The target was the 70 kDa DNA-binding subunit of replication protein A from ants (Formicidae), possibly a single domain of it. The binder was a 122-residue nanobody, numbered sequentially along its chain. Every structure and binding outcome here was computed, and none was measured in an assay.

Target sequence: MYNLTEGALEKIMRDIDVPNPVLQVLSYKKLPRNANKDGSGNDRFRLLISDGQKLNSFTMLSAQLNDLITKNILNDYAICEITKYFMSSVYNNGEYKRVMLILDMEVLVSGDQVGNKIGNPTNIEMKP

Starting nanobody: QVQLQESGGGSVQAGGSLTLSCAASGYTISNYAMGWFRQAPGKENEGVAAISSDGGSTTYADSVKGRFTISRDNAKDTVYLRMNSLKPEDTAIYYCASDLSGLDLNVLPDYWGQGTQVTVSS

The predicted pose of the binder on its target:
């Protein structure tokens, strides 16, 4: 029924380009605001994403996409095509963490229609 | 809706120069720090340059210091990156980004453009 791009997350975390992967957003949570920002202080969201085989919880949604969440277009279990993303390293508490930043995406199937996690994905080994 | 649009990318020989522009729409940039980031093939995105909201302070990655200059024209809602003495290692997709946390190139800004390709050949 749903064709996730299995194996995409391991490739992405190793800096291997995967064009337009189809992934499941299992959930999201709002992060605390960064008090040191110049500007508006937009909400930031971290996503838990799955390619059907692996999970990644160090995925950030670009603030320019926040409307997807606030208008409930993106919701738990939604299937999405990620049309632009990159990897970056963030220094936190004495170590670097690899973060996937999503700059653009389309919701292909609403989470209400999917209704559950696809497959039994496990955490990526390269993450603590 | 905030939109950042880069322009000025292209191909150039090593030692050449390019100037990138970033026009903002739906957004007045005068209250925000702005930056340029880049991603070379097979590598992570990295910060290149940042400029404070009033233009009074700038920060550069070590790899571009002395060669690149960031500037802004708040009246035109536009940010520039003048790139001189280009090297093949500068080949990347260059992104304009806004709402930086201070001038910290190690933090991911809130708003991003679509990117413009710069290719430097020997």
């Amino acid at each position: 029924m749903y064709n996730l791009t299995e194996g995409a997350l391991e490739k992405i975390m190793r800096d291997i380009d995967v064009p337009n992967p189809v992934l499941q957003v299992l959930s999201y949570k709002k992060l605390p605001r960064n008090a040191n920002k110049d500007g508006s202080g937009n909400d930031r969201f971290r996503l838990l994403i799955s390619d059907g085989q692996k999970l990644n919880s160090f995925t950030m949604l670009s603030a320019q996409l926040n409307d997807l969440i606030t208008k409930n277009i993106l919701n738990d279990y939604a299937i999405c095509e990620i049309t632009k993303y990159f990897m970056s390293s963030v220094y936190n508490n004495g170590e670097y963490k690899r973060v996937m930043l999503i700059l653009d995406m389309e919701v292909l199937v609403s989470g209400d229609q999917v209704g559950n996690k696809i497959g039994n994905p496990t955490n990526i080994e390269m993450k603590p | 809706q905030v939109q950042l649009q880069e322009s000025g990318g292209g191909s150039v020989q090593a030692g050449g120069s390019l100037t990138l522009s970033c026009a903002a729409s739906g957004y007045t940039i005068s209250n925000y720090a702005m930056g340029w980031f880049r991603q070379a093939p097979g590598k992570e995105n990295e910060g290149v340059a940042a400029i404070s909201s009033d233009g009074g302070s700038t920060t550069y990655a070590d790899s571009v210091k002395g060669r690149f200059t960031i500037s802004r024209d708040n009246a035109k809602d536009t940010v520039y990156l003048r790139m001189n003495s280009l090297k093949p290692e500068d080949t990347a997709i260059y992104y304009c980004a806004s709402d930086l946390s201070g001038l910290d190139l190690n933090v991911l800004p809130d708003y991003w453009g679509q990117g413009t390709q710069v290719t430097v050949s020997s």

In the starting model, the binder's framework lay against the target's strands. Binder Glu44 formed a salt bridge with target Arg98, Asn45 paired backbones with target Met87, and Trp112 rested on target Phe86, Leu101 and Leu103. In CDR3, Leu108 met target Ser88 and Leu101, while Asp99, Ser101, Asp110 and Tyr111 engaged the target loop from Asn36 to Arg44. Tyr32 of CDR1 touched the same loop. Each mutant was compared with its parent, the best design up to that point.

## Mutant 1: S101D

The predicted affinity of S101D came out about even with the parent's. In CDR3, Ser101 had hydrogen-bonded to the backbone of target Asn36 and leaned on Lys37, whereas aspartate only grazed target Asn34. Those serine contacts seemed dispensable. The parent stayed.

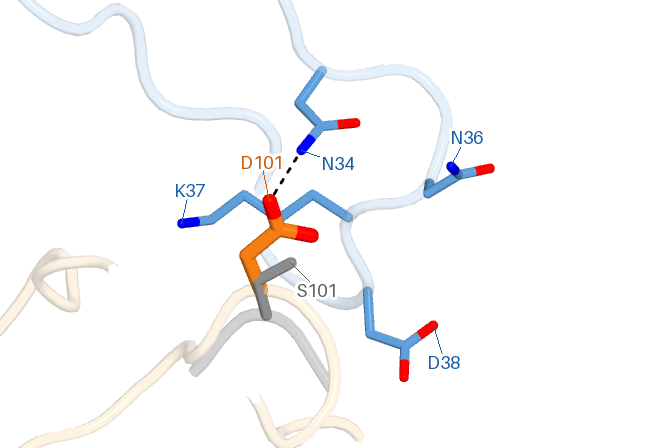
S101D near target Asn34, Asn36, Lys37 and Asp38, with the old side chain gray, the new one orange and the target's residues blue. The close-ups each come from a single predicted structure, whose polar contacts are dashed; the description keeps to bonds found in a majority of the models.

## Mutant 2: A33L+D110Q+Y111E

A33L+D110Q+Y111E hurt predicted binding badly. Ala33 in CDR1 had only brushed target Asp38. Asp110 had formed salt bridges with target Lys37 and Arg44, and Tyr111 had hydrogen-bonded to target Asn42 and rested against Gln64. The mutant could not be placed reliably, so the damage could not be traced to one substitution. It was dropped.

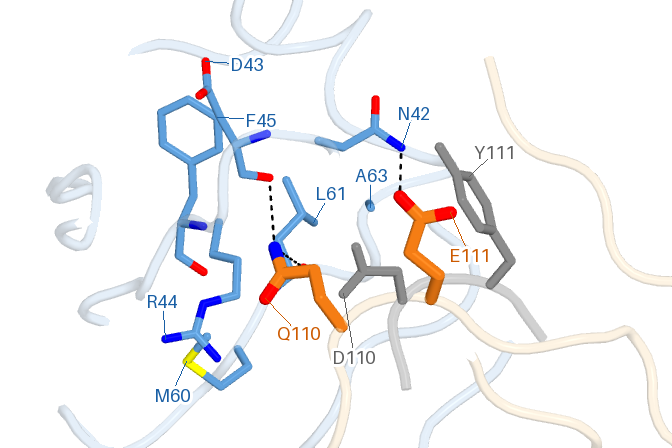
D110Q and Y111E with target Asn42, Arg44, Met60 and Ala63.

## Mutant 3: D110E

With D110E, predicted binding went down sharply. Besides its salt bridges, Asp110 had hydrogen-bonded to target Asn42 and, through its backbone, to Ser62 and Ala63. Glutamate kept the charge and added one methylene, yet gave no dependable model of the complex. This suggested little room for a longer side chain. The parent was kept.

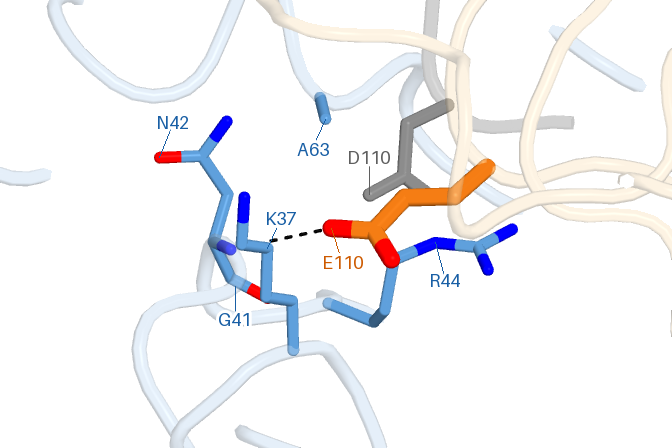
D110E beside target Lys37, Asn42, Arg44 and Ala63.

## Mutant 4: D110G

Once D110G was introduced, the nanobody became a tighter binder in the prediction. Glycine gave up both salt bridges and the bond to target Asn42, but kept the backbone bonds to Ser62 and Ala63. Elsewhere, binder Asn45 gained a backbone hydrogen bond to target Ser88, and Leu108 reached target Val99. Removing the side chain may have let the binder settle against the strands, consistent with glutamate's poor showing. This mutant became the parent.

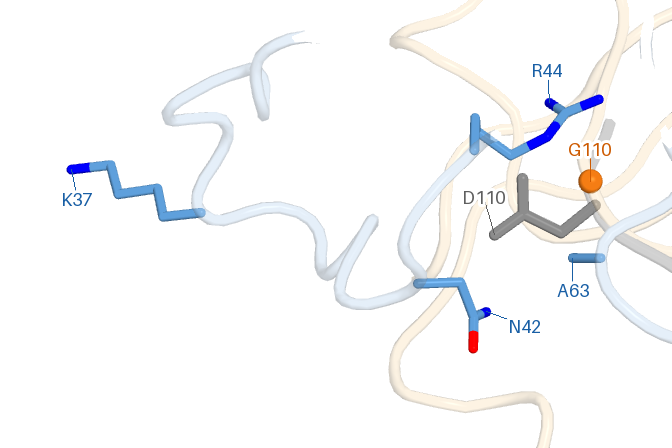
D110G beside target Lys37, Asn42, Arg44 and Ala63.

## Mutant 5: S101R

The modelled binding of S101R paralleled the parent's. Ser101 now only skimmed target Asn34 and Asn36, and arginine lay against Asn34. With neither charge making much difference, the position looked peripheral. The substitution was not kept.

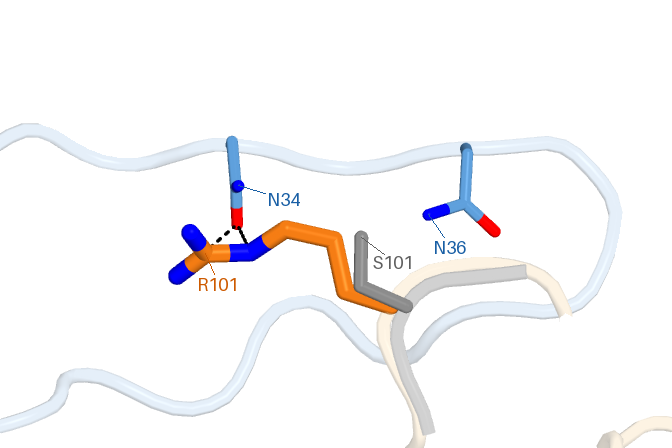
S101R near target Asn34 and Asn36.

## Mutant 6: Y32T+N106I

Y32T+N106I was predicted to bind the target far worse. Tyr32 had rested on target Gly39, which the shorter threonine scarcely reached. In CDR3, isoleucine turned the faint contacts of Asn106 into packing against target Tyr91 and Tyr96. Binder Leu108 also shifted from target Ser88 toward Met60. The lost ring or the branched isoleucine could have been responsible, but neither was tested alone. The parent stayed.

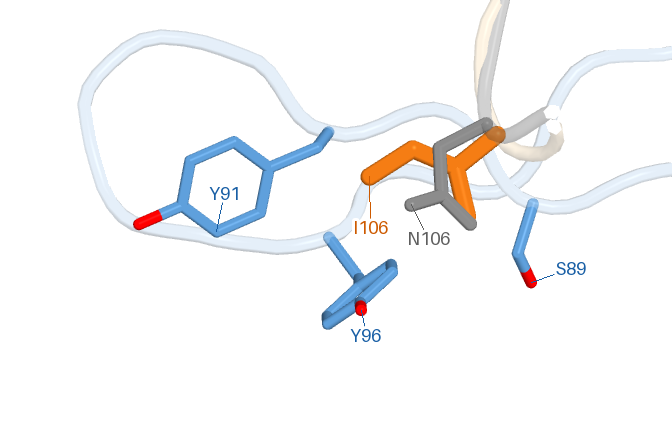
N106I with target Ser89, Tyr91 and Tyr96.

## Mutant 7: L108N

Set against the parent, the computed affinity of L108N came out behind. Leu108 had covered a largely hydrophobic patch of target Ser88, Val90, Val99 and Leu101. Asparagine kept the backbone bond to target Arg44, but lay against only Met60 and Leu101, and binder Asn45 lost its bond to target Ser88. A polar amide was probably a poor cover for this patch. The mutant was dropped.

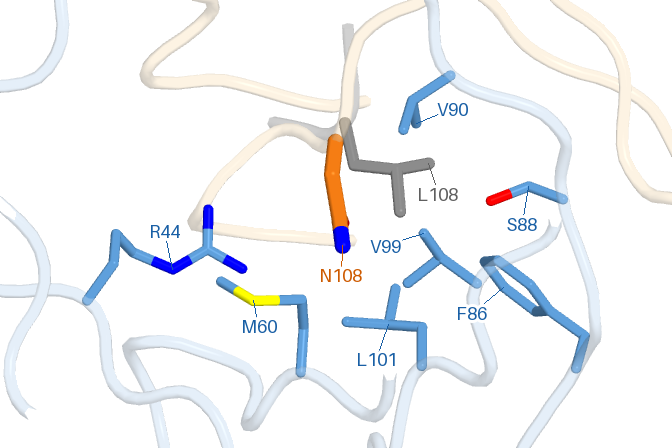
L108N among target Arg44, Met60, Ser88, Val90, Val99 and Leu101.

## Mutant 8: D99S+S101A+L108V

D99S+S101A+L108V did heavy harm to predicted binding, and no trustworthy complex emerged. Asp99 had hydrogen-bonded to target Ser40, Ser101 had contributed little, and Leu108 had spanned the hydrophobic patch. Shorter side chains at 99 and 108 might have fallen short of their partners, though the effects could not be separated. The parent was kept.

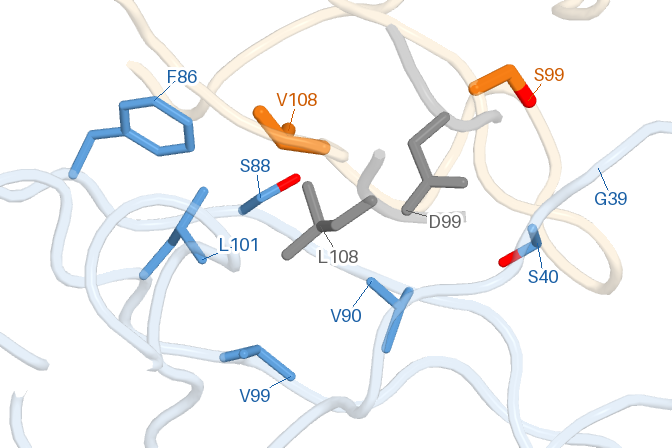
L108V and D99S laid onto the parent's pose, with target Gly39, Ser40, Ser88, Val90, Val99 and Leu101.

## Mutant 9: Y32W+D99Q+L108S

With Y32W+D99Q+L108S, expected binding fell steeply. The mutant enlarged the ring on target Gly39, neutralized and lengthened the partner of target Ser40, and put a small polar group at the hydrophobic patch. Its position on the target was too uncertain to show new contacts or single out a cause. It was not carried forward.

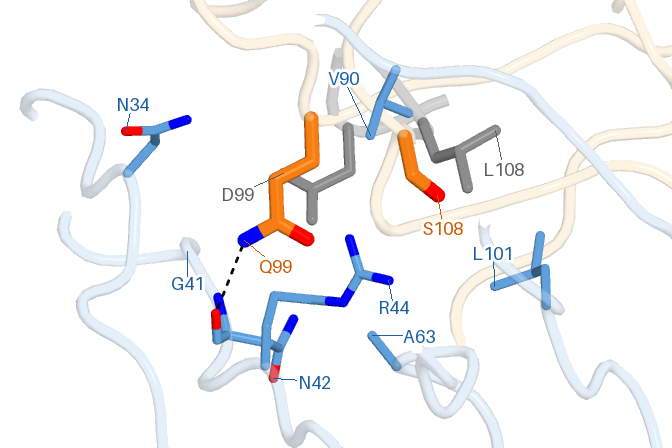
L108S and D99Q with target Gly41, Asn42, Arg44, Val90 and Leu101.

## Mutant 10: S101R+N106L

Once S101R+N106L was introduced, the model predicted a tighter binder. Arg101 made no lasting contact. Where Asn106 had only grazed the strands, leucine nestled against target Tyr91 and Tyr96 and formed a backbone-to-backbone hydrogen bond with Tyr91. Because S101R alone had been neutral in the same parent, N106L was the likely source of the gain. A nonpolar side chain suits tyrosine rings, although the isoleucine mutant had lacked the backbone bond, so shape may also have mattered. Both substitutions entered the new parent.

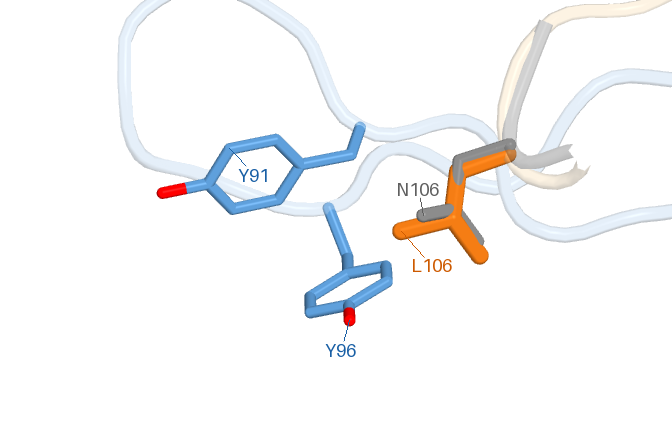
N106L with target Tyr91 and Tyr96.

## Mutant 11: L100W+G102S+L106F

In predicted binding, L100W+G102S+L106F outperformed the parent. In CDR3, Leu100 and Gly102 had made no steady contact, whereas Trp100 brushed target Asp38 and Gly39 and Ser102 sat against Asp38. Phe106 kept the backbone bond to target Tyr91, but its side chain packed only on Tyr96. Binder Leu108 lost touch with target Val99. Extra contact with the loop or a favorable pairing of aromatic rings could have helped, but no substitution was isolated. All three were carried forward.

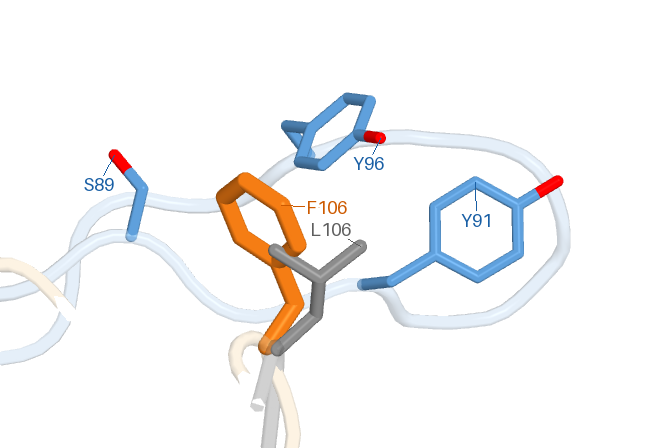
L106F with target Ser89, Tyr91 and Tyr96.

## Mutant 12: L108E

L108E was expected to bind the target much worse. Leu108 had rested on target Ser88 and Val90, while the glutamate mutant found no convincing way to sit. Burying a carboxylate on a mostly nonpolar surface was probably too costly, even with target Arg44 nearby. The parent stayed.

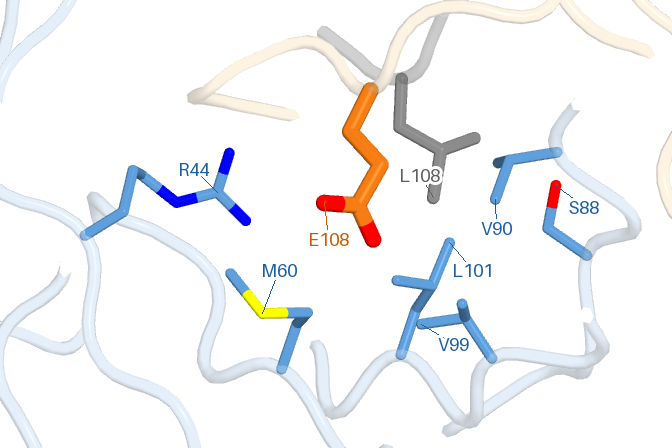
L108E among target Arg44, Ser88, Val90, Val99 and Leu101.

## Mutant 13: R101A+V107F

The predicted affinity of R101A+V107F came out far behind the parent's. In this parent, Arg101 lay along target Lys37 and Val107 only just reached target Asp38. The mutant yielded no reliable pose. The earlier tolerance at 101 cast suspicion on the bulky phenylalanine, but the loss of arginine's newer contact could not be excluded. The mutant was dropped.

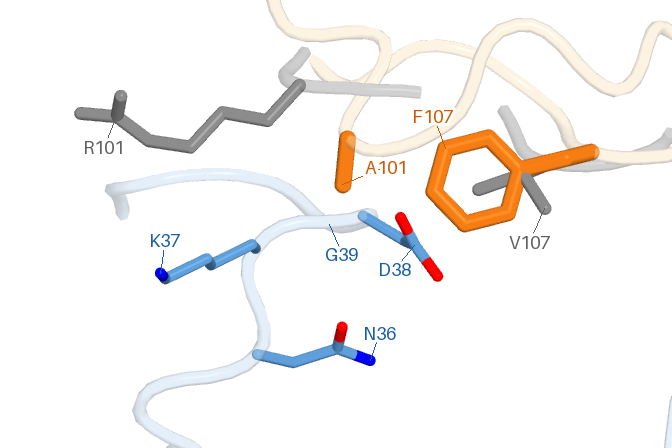
R101A and V107F laid onto the parent's pose, with target Asn36, Lys37, Asp38 and Gly39.

## Mutant 14: L108M

L108M hurt modelled binding severely. Methionine lay against target Val99 and Leu101 in place of leucine's partners, Ser88 and Val90. The contacts did not explain so large a loss. Hydrophobicity alone was evidently insufficient, and leucine's particular shape may have been needed. The parent was kept.

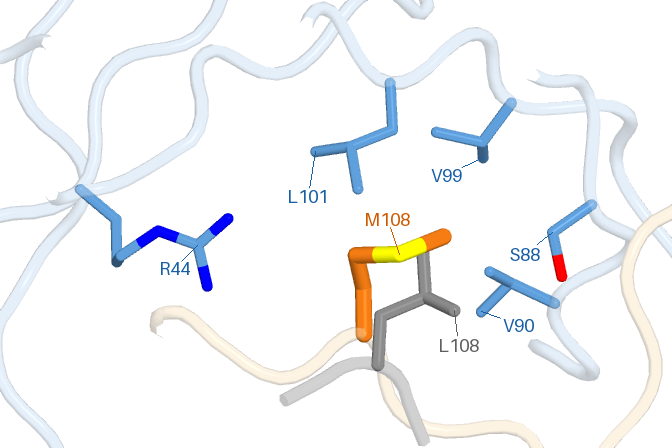
L108M among target Arg44, Ser88, Val90, Val99 and Leu101.

## Mutant 15: R101D+F106D+Y111F

With R101D+F106D+Y111F, computed binding went down a long way. Asp101 kept only slight contact with target Lys37. Asp106 retained the backbone bond to target Tyr91 and the contact with Tyr96, and added a hydrogen bond to Tyr96. Phe111 still rested on target Asn42, Ala63 and Gln64, but lacked the hydroxyl to bond with Asn42. That missing bond and a charge beside the target's tyrosines were both plausible costs, neither isolated. The parent stayed.

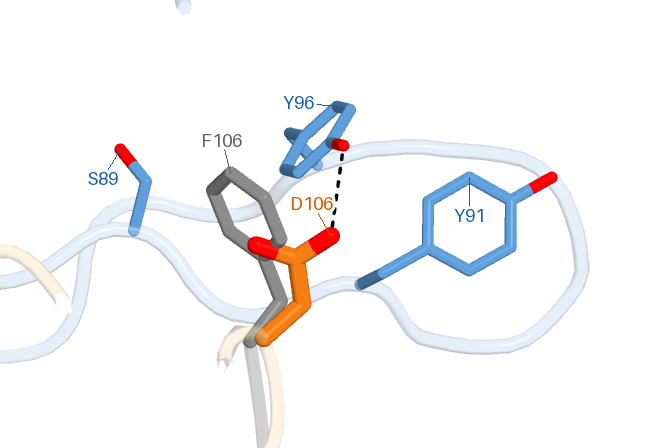
F106D with target Ser89, Tyr91 and Tyr96.

## Mutant 16: R101I+L108E

Once R101I+L108E was introduced, the nanobody became a far weaker binder in the prediction. It replaced the side chains that had met target Lys37, Ser88 and Val90, and could not be placed with confidence. L108E alone had already caused a large loss, and isoleucine at 101 did not rescue it. The mutant was dropped.

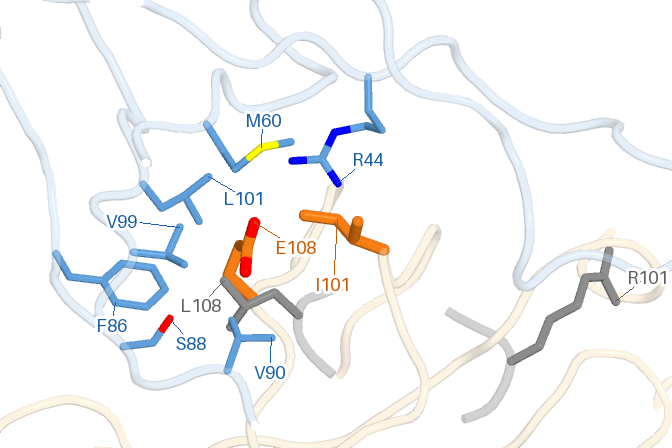
L108E and R101I, with target Arg44, Ser88, Val90, Val99 and Leu101.

## The final design and what the target favored

The best design was mutant 11, which differed from the start by L100W+S101R+G102S+N106F+D110G. It was predicted to bind far better than the starting nanobody, with a confidently modelled interface.

Final nanobody: QVQLQESGGGSVQAGGSLTLSCAASGYTISNYAMGWFRQAPGKENEGVAAISSDGGSTTYADSVKGRFTISRDNAKDTVYLRMNSLKPEDTAIYYCASDWRSLDLFVLPGYWGQGTQVTVSS

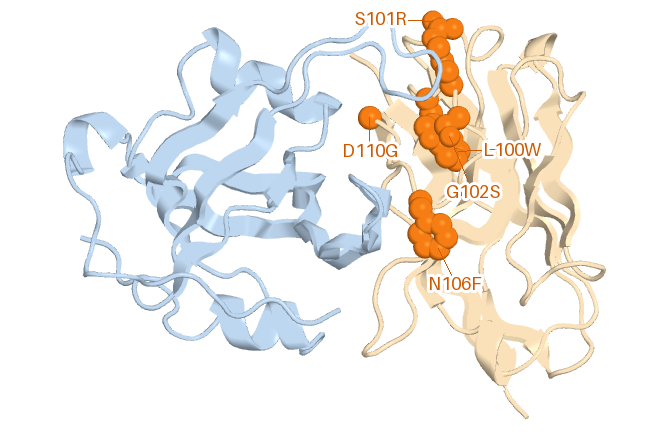
The whole final complex, with the target pale blue, the binder pale orange and the side chains that differ from the start as orange spheres.

The framework carried much of the final interface, although it was never varied. Binder Trp112, Tyr95 and Asn45 surrounded target Phe86, Glu44 paired with target Arg98, and Gln114 hydrogen-bonded to target Lys84.

In CDR3, the predictions favored leucine at 108 against target Ser88 and Val90, and glycine at 110, whose backbone bonded to target Ser62 and Ala63. At 106 they favored leucine or phenylalanine against target Tyr96, with a backbone bond to Tyr91. Binder Asp99 and Tyr111 supplied hydrogen bonds to target Ser40 and Asn42 and appeared worth keeping, though they were only changed in combinations. Position 101 tolerated either charge when tested alone, and the individual worth of Trp100 and Ser102 remained unknown.

The predictions argued against lengthening the side chain at 110, even to keep a charge, and against every replacement tried for Leu108, whether polar, charged or hydrophobic.